Substitutions in a nanobody against tellurite methyltransferase

The target was tellurite methyltransferase from Planctomycetia.

Target sequence: MSDVLGRETFESIYAGTPAWDIGRPQRALVEVADRVTGTVLDAGCGTGENALFFAGRGHPVLGIDFLEGPIMESRRKAEERGLDAEFARMDALTLLGLDRHFDTVIDSGLFHVFSDEDRARYVAGLAHVTSPGGRLFLL

Starting nanobody, numbered sequentially along the chain: EVQLVESGGGLVQTGGSLRLSCTASGSILSLLYSGWYRQVPGTQYELVAGIIDAGTTIYEDSVKGRFTISRDNAKNTLYLQMNSLKPEDTGMYYCAGLDIEEAILSWGQGTQVTVSS

Predicted starting complex, target first:
């Protein structure tokens, strides 16, 4: 039985769409959009709405999430919308080891789910992947 | 947005010590996270040390036991005490700070540390 990950079970779990997945970019993110420059990392991208918003504005984007389901959905949305965004399954606590740097780094609601120790490691990792002179936004 | 200014870099011989300072334009108490990062010639940009406002610290393995990050809230300053310096510690050192209320990570312009043989 695939009730954990089956479509009907999945839709039942998300029938009351989780608060963080509203099918459109977060309002706070839209409010800072004019300050986003260059390449973008969207940490905790979920089903991709924030990442796809910035891809639609012409930014090269990588969205990461720990869960494969959200990543697959993000890729489907990108294809359906004709947007050029990259998505990868990745544990955000491993960002200190990532050999990539971004002009803008965005936390899409992941910061608040960590313990204090994991949160420090996470933020240190976000700073690591931010190019010198780049910016980091926690939403 | 908080402005961060590093100082204290310089030339020092192997085995020597330096103390880096990072002064915030606003209150350093507003920073949830602050840290030191470096770019060593020929290497990637890397974390040196970080501190979250509750005192939890993180250090890159190669500096543990030699470097100490600290905050002095009365002086509005983040410090990095660097002891037992090695040539491989040579690089540009940057201060970073996260203002949780503004949700913005700010960076300083960097201070050069050069460790001679």
């Amino acid at each position: 039985m695939s009730d954990v990950l089956g479509r009907e079970t999945f839709e039942s779990i998300y029938a009351g769409t989780p608060a963080w997945d509203i099918g459109r970019p977060q309002r706070a993110l839209v409010e800072v959009a004019d300050r986003v420059t260059g390449t973008v990392l969207d940490a905790g991208c979920g089903t991709g709405e924030n990442a796809l918003f910035f891809a639609g504005r012409g930014h090269p984007v990588l969205g990461i999430d720990f869960l494969e389901g959200p990543i697959m959905e993000s890729r489907r949305k990108a294809e359906e919308r004709g947007l050029d965004a990259e998505f990868a399954r990745m544990d955000a606590l491993t960002l200190l080891g990532l050999d990539r740097h971004f002009d803008t780094v965005i936390d899409s609601g992941l910061f608040h789910v960590f313990s204090d120790e994991d949160r420090a490691r996470y933020v240190a990792g976000l700073a690591h992947v931010t190019s010198p002179g780049g910016r980091l936004f926690l939403l | 947005e908080v402005q961060l200014v590093e100082s204290g870099g310089g030339l020092v011989q192997t085995g020597g010590s330096l103390r880096l300072s990072c002064t915030a334009s606003g209150s350093i108490l507003s920073l949830l996270y602050s840290g030191w990062y470096r770019q060593v010639p020929g290497t990637q940009y890397e974390l040196v040390a970080g501190i979250i406002d509750a005192g939890t610290t993180i250090y890159e393995d190669s500096v543990k036991g030699r470097f100490t990050i600290s905050r002095d809230n009365a002086k509005n300053t983040l410090y990095l005490q660097m002891n037992s310096l090695k040539p491989e510690d040579t690089g540009m050192y940057y201060c970073a700070g996260l203002d949780i209320e503004e949700a913005i990570l700010s960076w300083g312009q960097g201070t050069q540390v050069t460790v001679s043989s």

All structures and changes in binding described here were computed predictions, not experimental observations.

1. The first substitution was A103M, in the binder's CDR3, where Ala103 lay against target Leu138 and shared a backbone hydrogen bond with it. Predicted affinity was essentially unchanged, and the starting design remained the incumbent. Met103 kept both interactions and added none, suggesting that this position contributed mainly through its backbone.

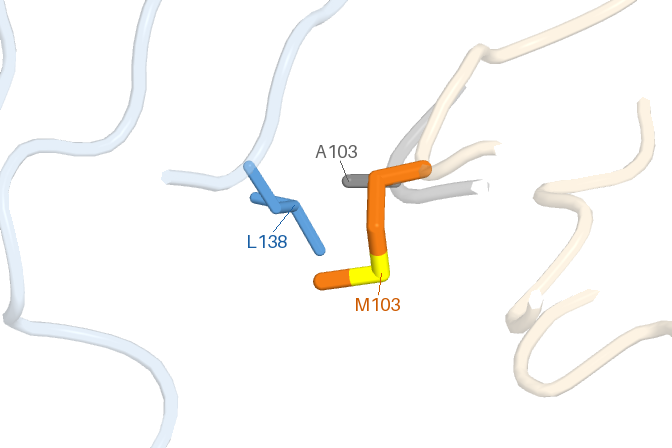
A103M beside target Leu138, with the old side chain gray, the new one orange and the target residue blue. These views use one predicted model apiece and draw its polar contacts as dashes; the text goes by what most predictions agree on, which may be fewer bonds.

2. I58Y replaced a CDR2 isoleucine that touched target Arg121. The substitution was expected to reduce affinity and was dropped. Tyr58 met target Leu96 instead, while binder Leu47 lost its contact there. Binder Tyr37 also lost its hydrogen bond to the target's Ala124 backbone and its contact with His128. The ring probably disturbed the seating of the neighbouring framework.

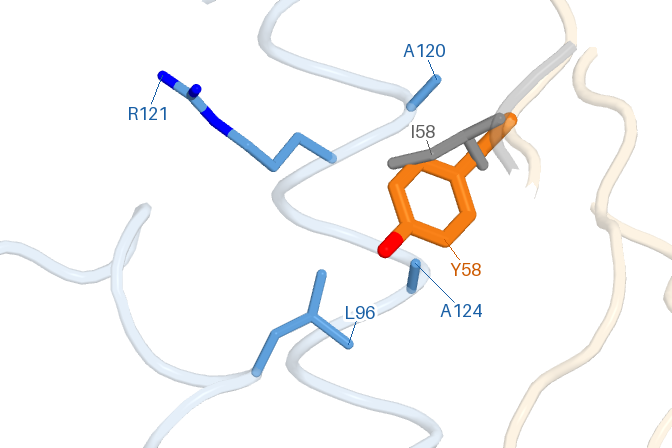
I58Y with target Leu96, Ala120, Arg121 and Ala124.

3. L105F altered CDR3 Leu105, which rested on target Ala127 and Leu136. It was predicted to be damaging, so leucine stayed. Phe105 had the same partners, and binder Gln44 gained a hydrogen bond to target Asp99. These contacts did not explain the loss.

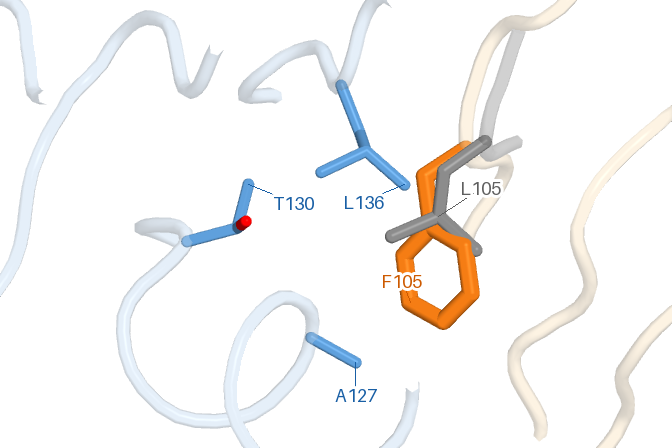
L105F near target Ala127, Thr130 and Leu136.

4. Y33F removed the hydroxyl from CDR1 Tyr33, which lay across Val123 and Ala124 on a target helix. This was predicted to be tolerated, without displacing the incumbent. Phe33 preserved both contacts, so the hydroxyl appeared to matter little on this nonpolar surface.

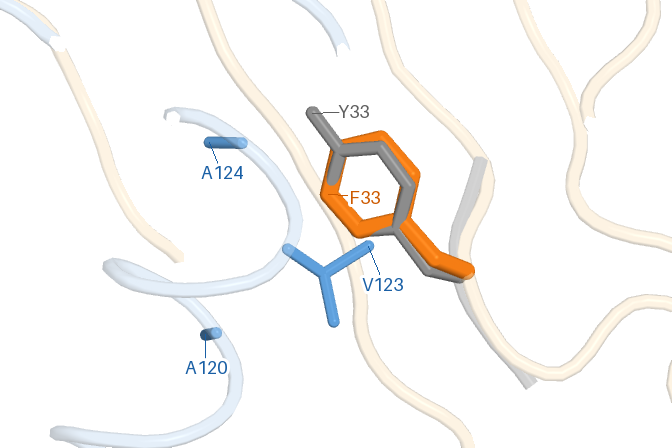
Y33F with target Ala120, Val123 and Ala124.

5. I58V shortened the binder side chain next to target Arg121 by one carbon. The step was expected to enhance affinity, and the variant became the incumbent. Val58 retained Arg121 and also touched target Ala120. A smaller branched residue may have let CDR2 settle closer to the helix.

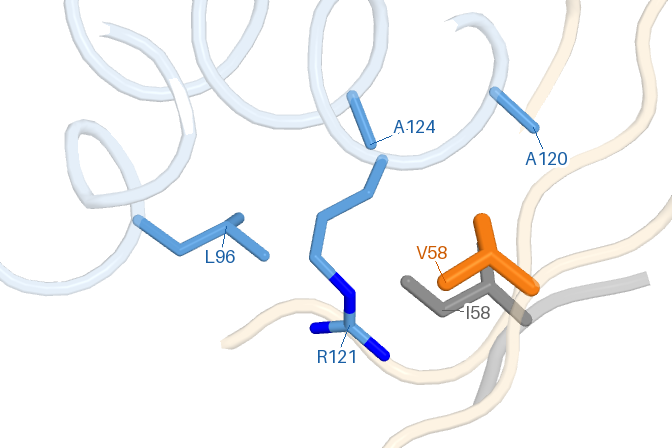
I58V among target Leu96, Ala120, Arg121 and Ala124.

6. Y33N put a small polar amide in place of binder Tyr33, which in the new incumbent covered target Val123, Ala124 and Ala127. It was predicted to be severely damaging and was discarded. No reliable bound arrangement emerged. Asparagine was probably too short and polar to cover that hydrophobic patch.

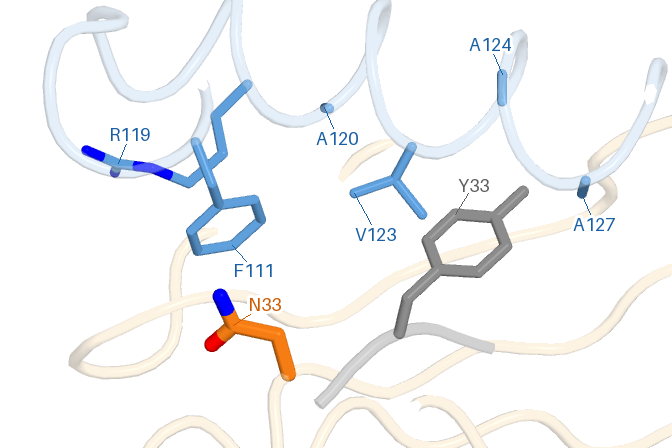
The Y33N site, with target residues including Val123, Ala124 and Ala127.

7. Y33I exchanged the same ring, over target Val123, Ala124 and Ala127, for a branched hydrocarbon. A large reduction in affinity was expected, and Tyr33 stayed. The complex could not be modelled with confidence. Since phenylalanine had been tolerated, the site seemed to need the reach and flat face of a ring as well as hydrophobicity.

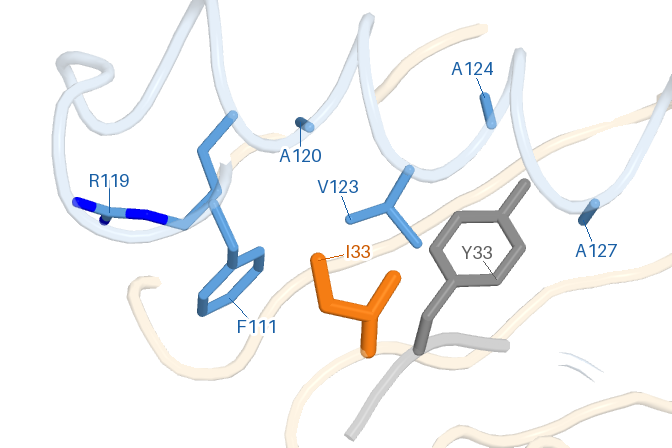
The Y33I site, with target Phe111, Arg119, Ala120, Val123, Ala124 and Ala127.

8. I52R introduced a positive charge at CDR2 Ile52, which contacted target Arg119, Ala120 and Val123. The substitution was predicted to be highly damaging and was not kept. The binder's placement was too uncertain to assign contacts. Burying a charge against nonpolar residues, close to the like charge of Arg119, was a plausible cause.

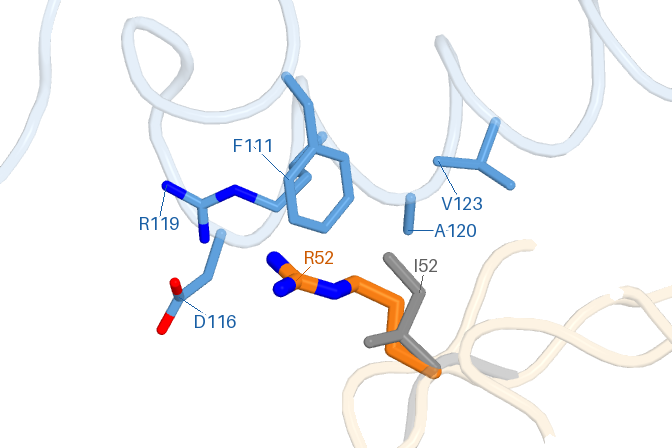
I52R laid onto the earlier design's pose, near target Phe111, Asp116, Arg119, Ala120 and Val123.

9. Y33S left only a short hydroxyl-bearing side chain where binder Tyr33 had spanned target Val123, Ala124 and Ala127. This was expected to reduce affinity sharply, and the incumbent stood. No dependable pose was found. Together with the asparagine and isoleucine results, this pointed to the aromatic ring as an anchor of the interface.

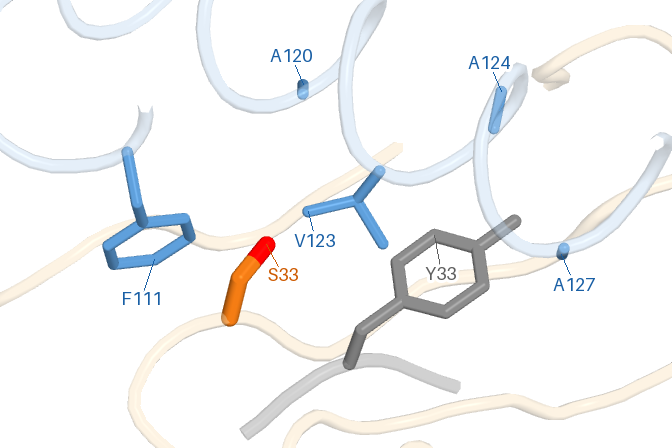
The Y33S site, with target Phe111, Ala120, Val123, Ala124 and Ala127.

10. L98P changed CDR3 Leu98, which nestled against Leu136 and Leu138 on a target strand. Predicted to be strongly damaging, it was set aside. The variant had no trustworthy docked structure. Proline would remove much of the hydrophobic reach, and its constrained backbone, lacking an amide hydrogen, may have distorted the base of the loop.

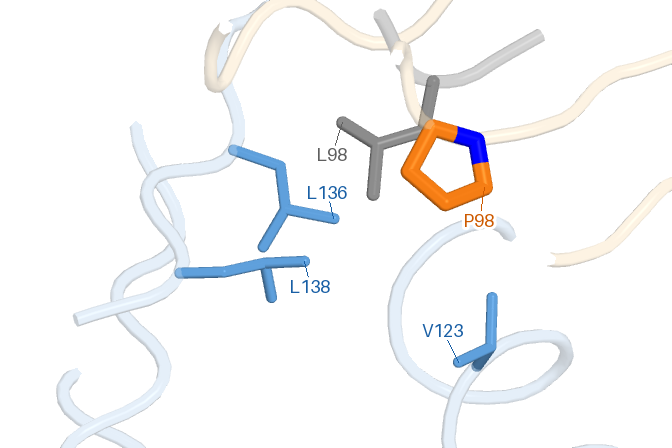
The L98P site, with target Val123, Leu136 and Leu138.

11. V58W placed an indole where binder Val58 touched target Ala120 and Arg121. Affinity was expected to be greatly reduced, so valine was retained. Trp58 met target Leu96 instead, and binder Tyr37 and Leu47 lost the same interactions as in step 2. New contacts from binder Thr56 to target Ala120 and binder Ile104 to target Phe137 did not compensate. Both aromatic residues tried here seemed too bulky.

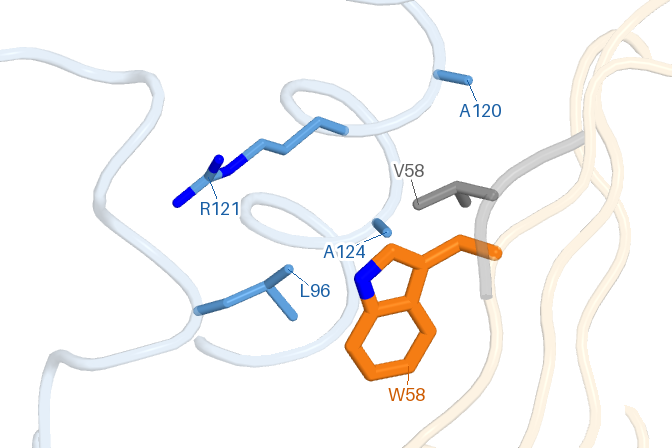
V58W with target Leu96, Ala120, Arg121 and Ala124.

12. T56N swapped one polar residue for another in CDR2, where Thr56 touched target Asp116. The predicted effect was neutral, and threonine stayed. Asn56 reached both Asp116 and Glu117. Binder Ile52, Ile104 and Trp107 gained contacts with target Asp116, Phe137 and Ala127, respectively, while binder Ala103 lost Phe137. These rearrangements apparently brought no net benefit.

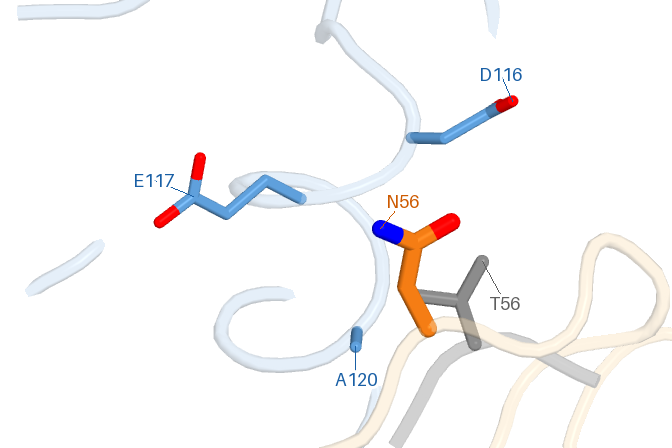
T56N beside target Asp116, Glu117 and Ala120.

13. L32F enlarged CDR1 Leu32, which leaned on target Phe111. It was predicted to be advantageous and joined I58V in the incumbent. Phe32 kept Phe111 and extended to target Leu138. The ring probably filled the space between these hydrophobic residues more completely than leucine had.

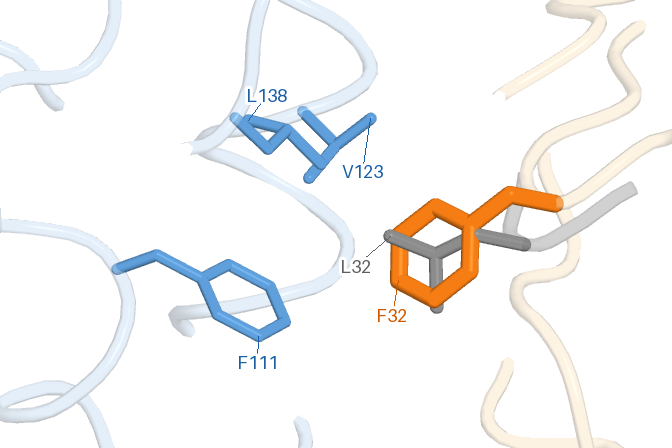
L32F with target Phe111, Val123 and Leu138.

14. L105K put a charge at binder Leu105, which by now lay against target Ala127 and Thr130 and shared a backbone hydrogen bond with Gly134. The step was expected to reduce affinity and was not carried forward. Lys105 kept those interactions and added hydrogen bonds to the Ala127 and Thr130 backbones. Binder Phe32 gained target Val123, but binder Glu102 lost its backbone hydrogen bond to target Arg135. The new bonds may not have repaid that loss and the cost of stripping water from lysine.

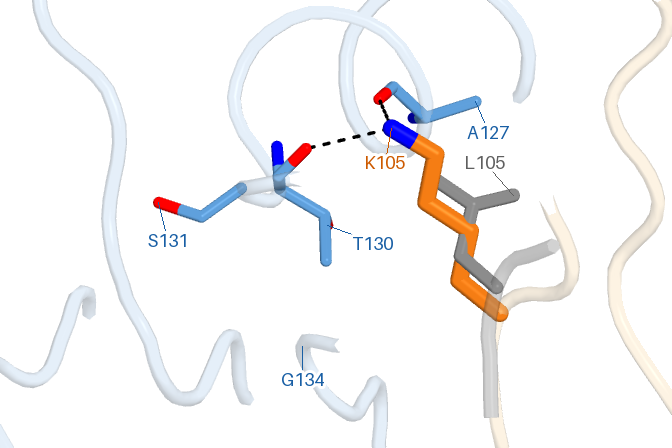
L105K near target Ala127, Thr130, Ser131 and Gly134.

15. I52L moved the branch point of binder Ile52, then in contact with target Ala120 and Val123. Enhanced affinity was expected, and the variant became the incumbent. Leu52 held both partners and also reached target Arg119. Its shape probably followed the helix better, without the charge that arginine had brought.

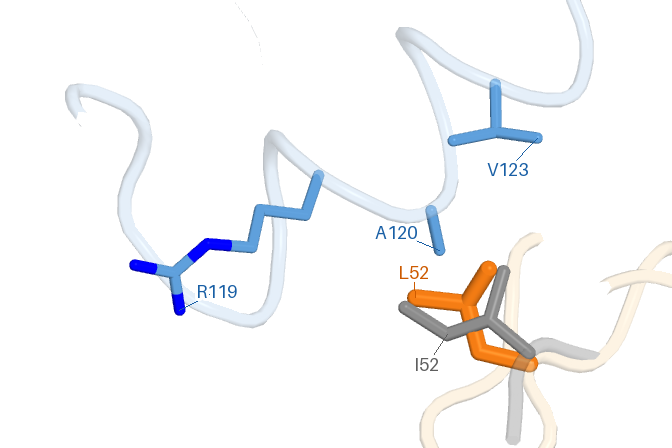
I52L with target Arg119, Ala120 and Val123.

The best design combined I58V, L32F and I52L. Its interface was modelled with confidence, and together the substitutions were predicted to be strongly advantageous over the start.

Final sequence: EVQLVESGGGLVQTGGSLRLSCTASGSILSLFYSGWYRQVPGTQYELVAGILDAGTTVYEDSVKGRFTISRDNAKNTLYLQMNSLKPEDTGMYYCAGLDIEEAILSWGQGTQVTVSS

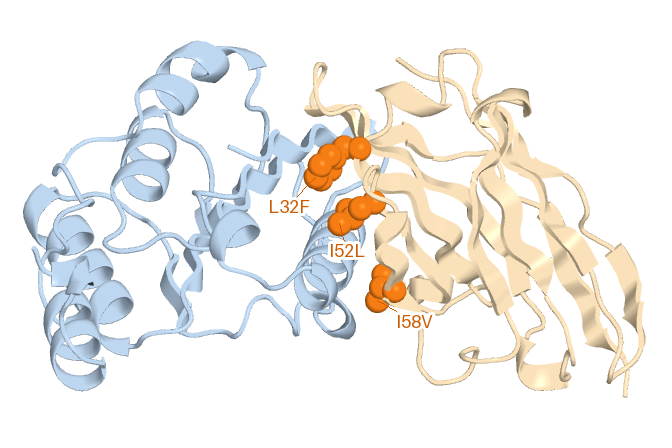
The whole final complex, with the target pale blue, the binder pale orange and the side chains that differ from the start as orange spheres.

The predictions favored a binder that covered the target helix from Arg119 to Ala127 with closely fitted, largely nonpolar side chains. On the binder, that meant an aromatic ring at position 33, leucine at 52 and a compact valine at 58, with phenylalanine at 32 bridging target Phe111 and Leu138. The framework also took part: Tyr37 bonded to the target's Ala124 backbone, and Leu47 covered target Leu96. CDR3 ran along target Gly134 to Leu138, using backbone hydrogen bonds and hydrophobic contacts, and leucine was preferred over the alternatives tried at binder positions 98 and 105.

The predictions disfavored losing the ring at 33, large aromatics at 58, arginine at 52, proline at 98, and phenylalanine or lysine at 105. Extra contacts or hydrogen bonds did not by themselves raise predicted affinity; each gain came from a modest change in the size or shape of an already hydrophobic residue.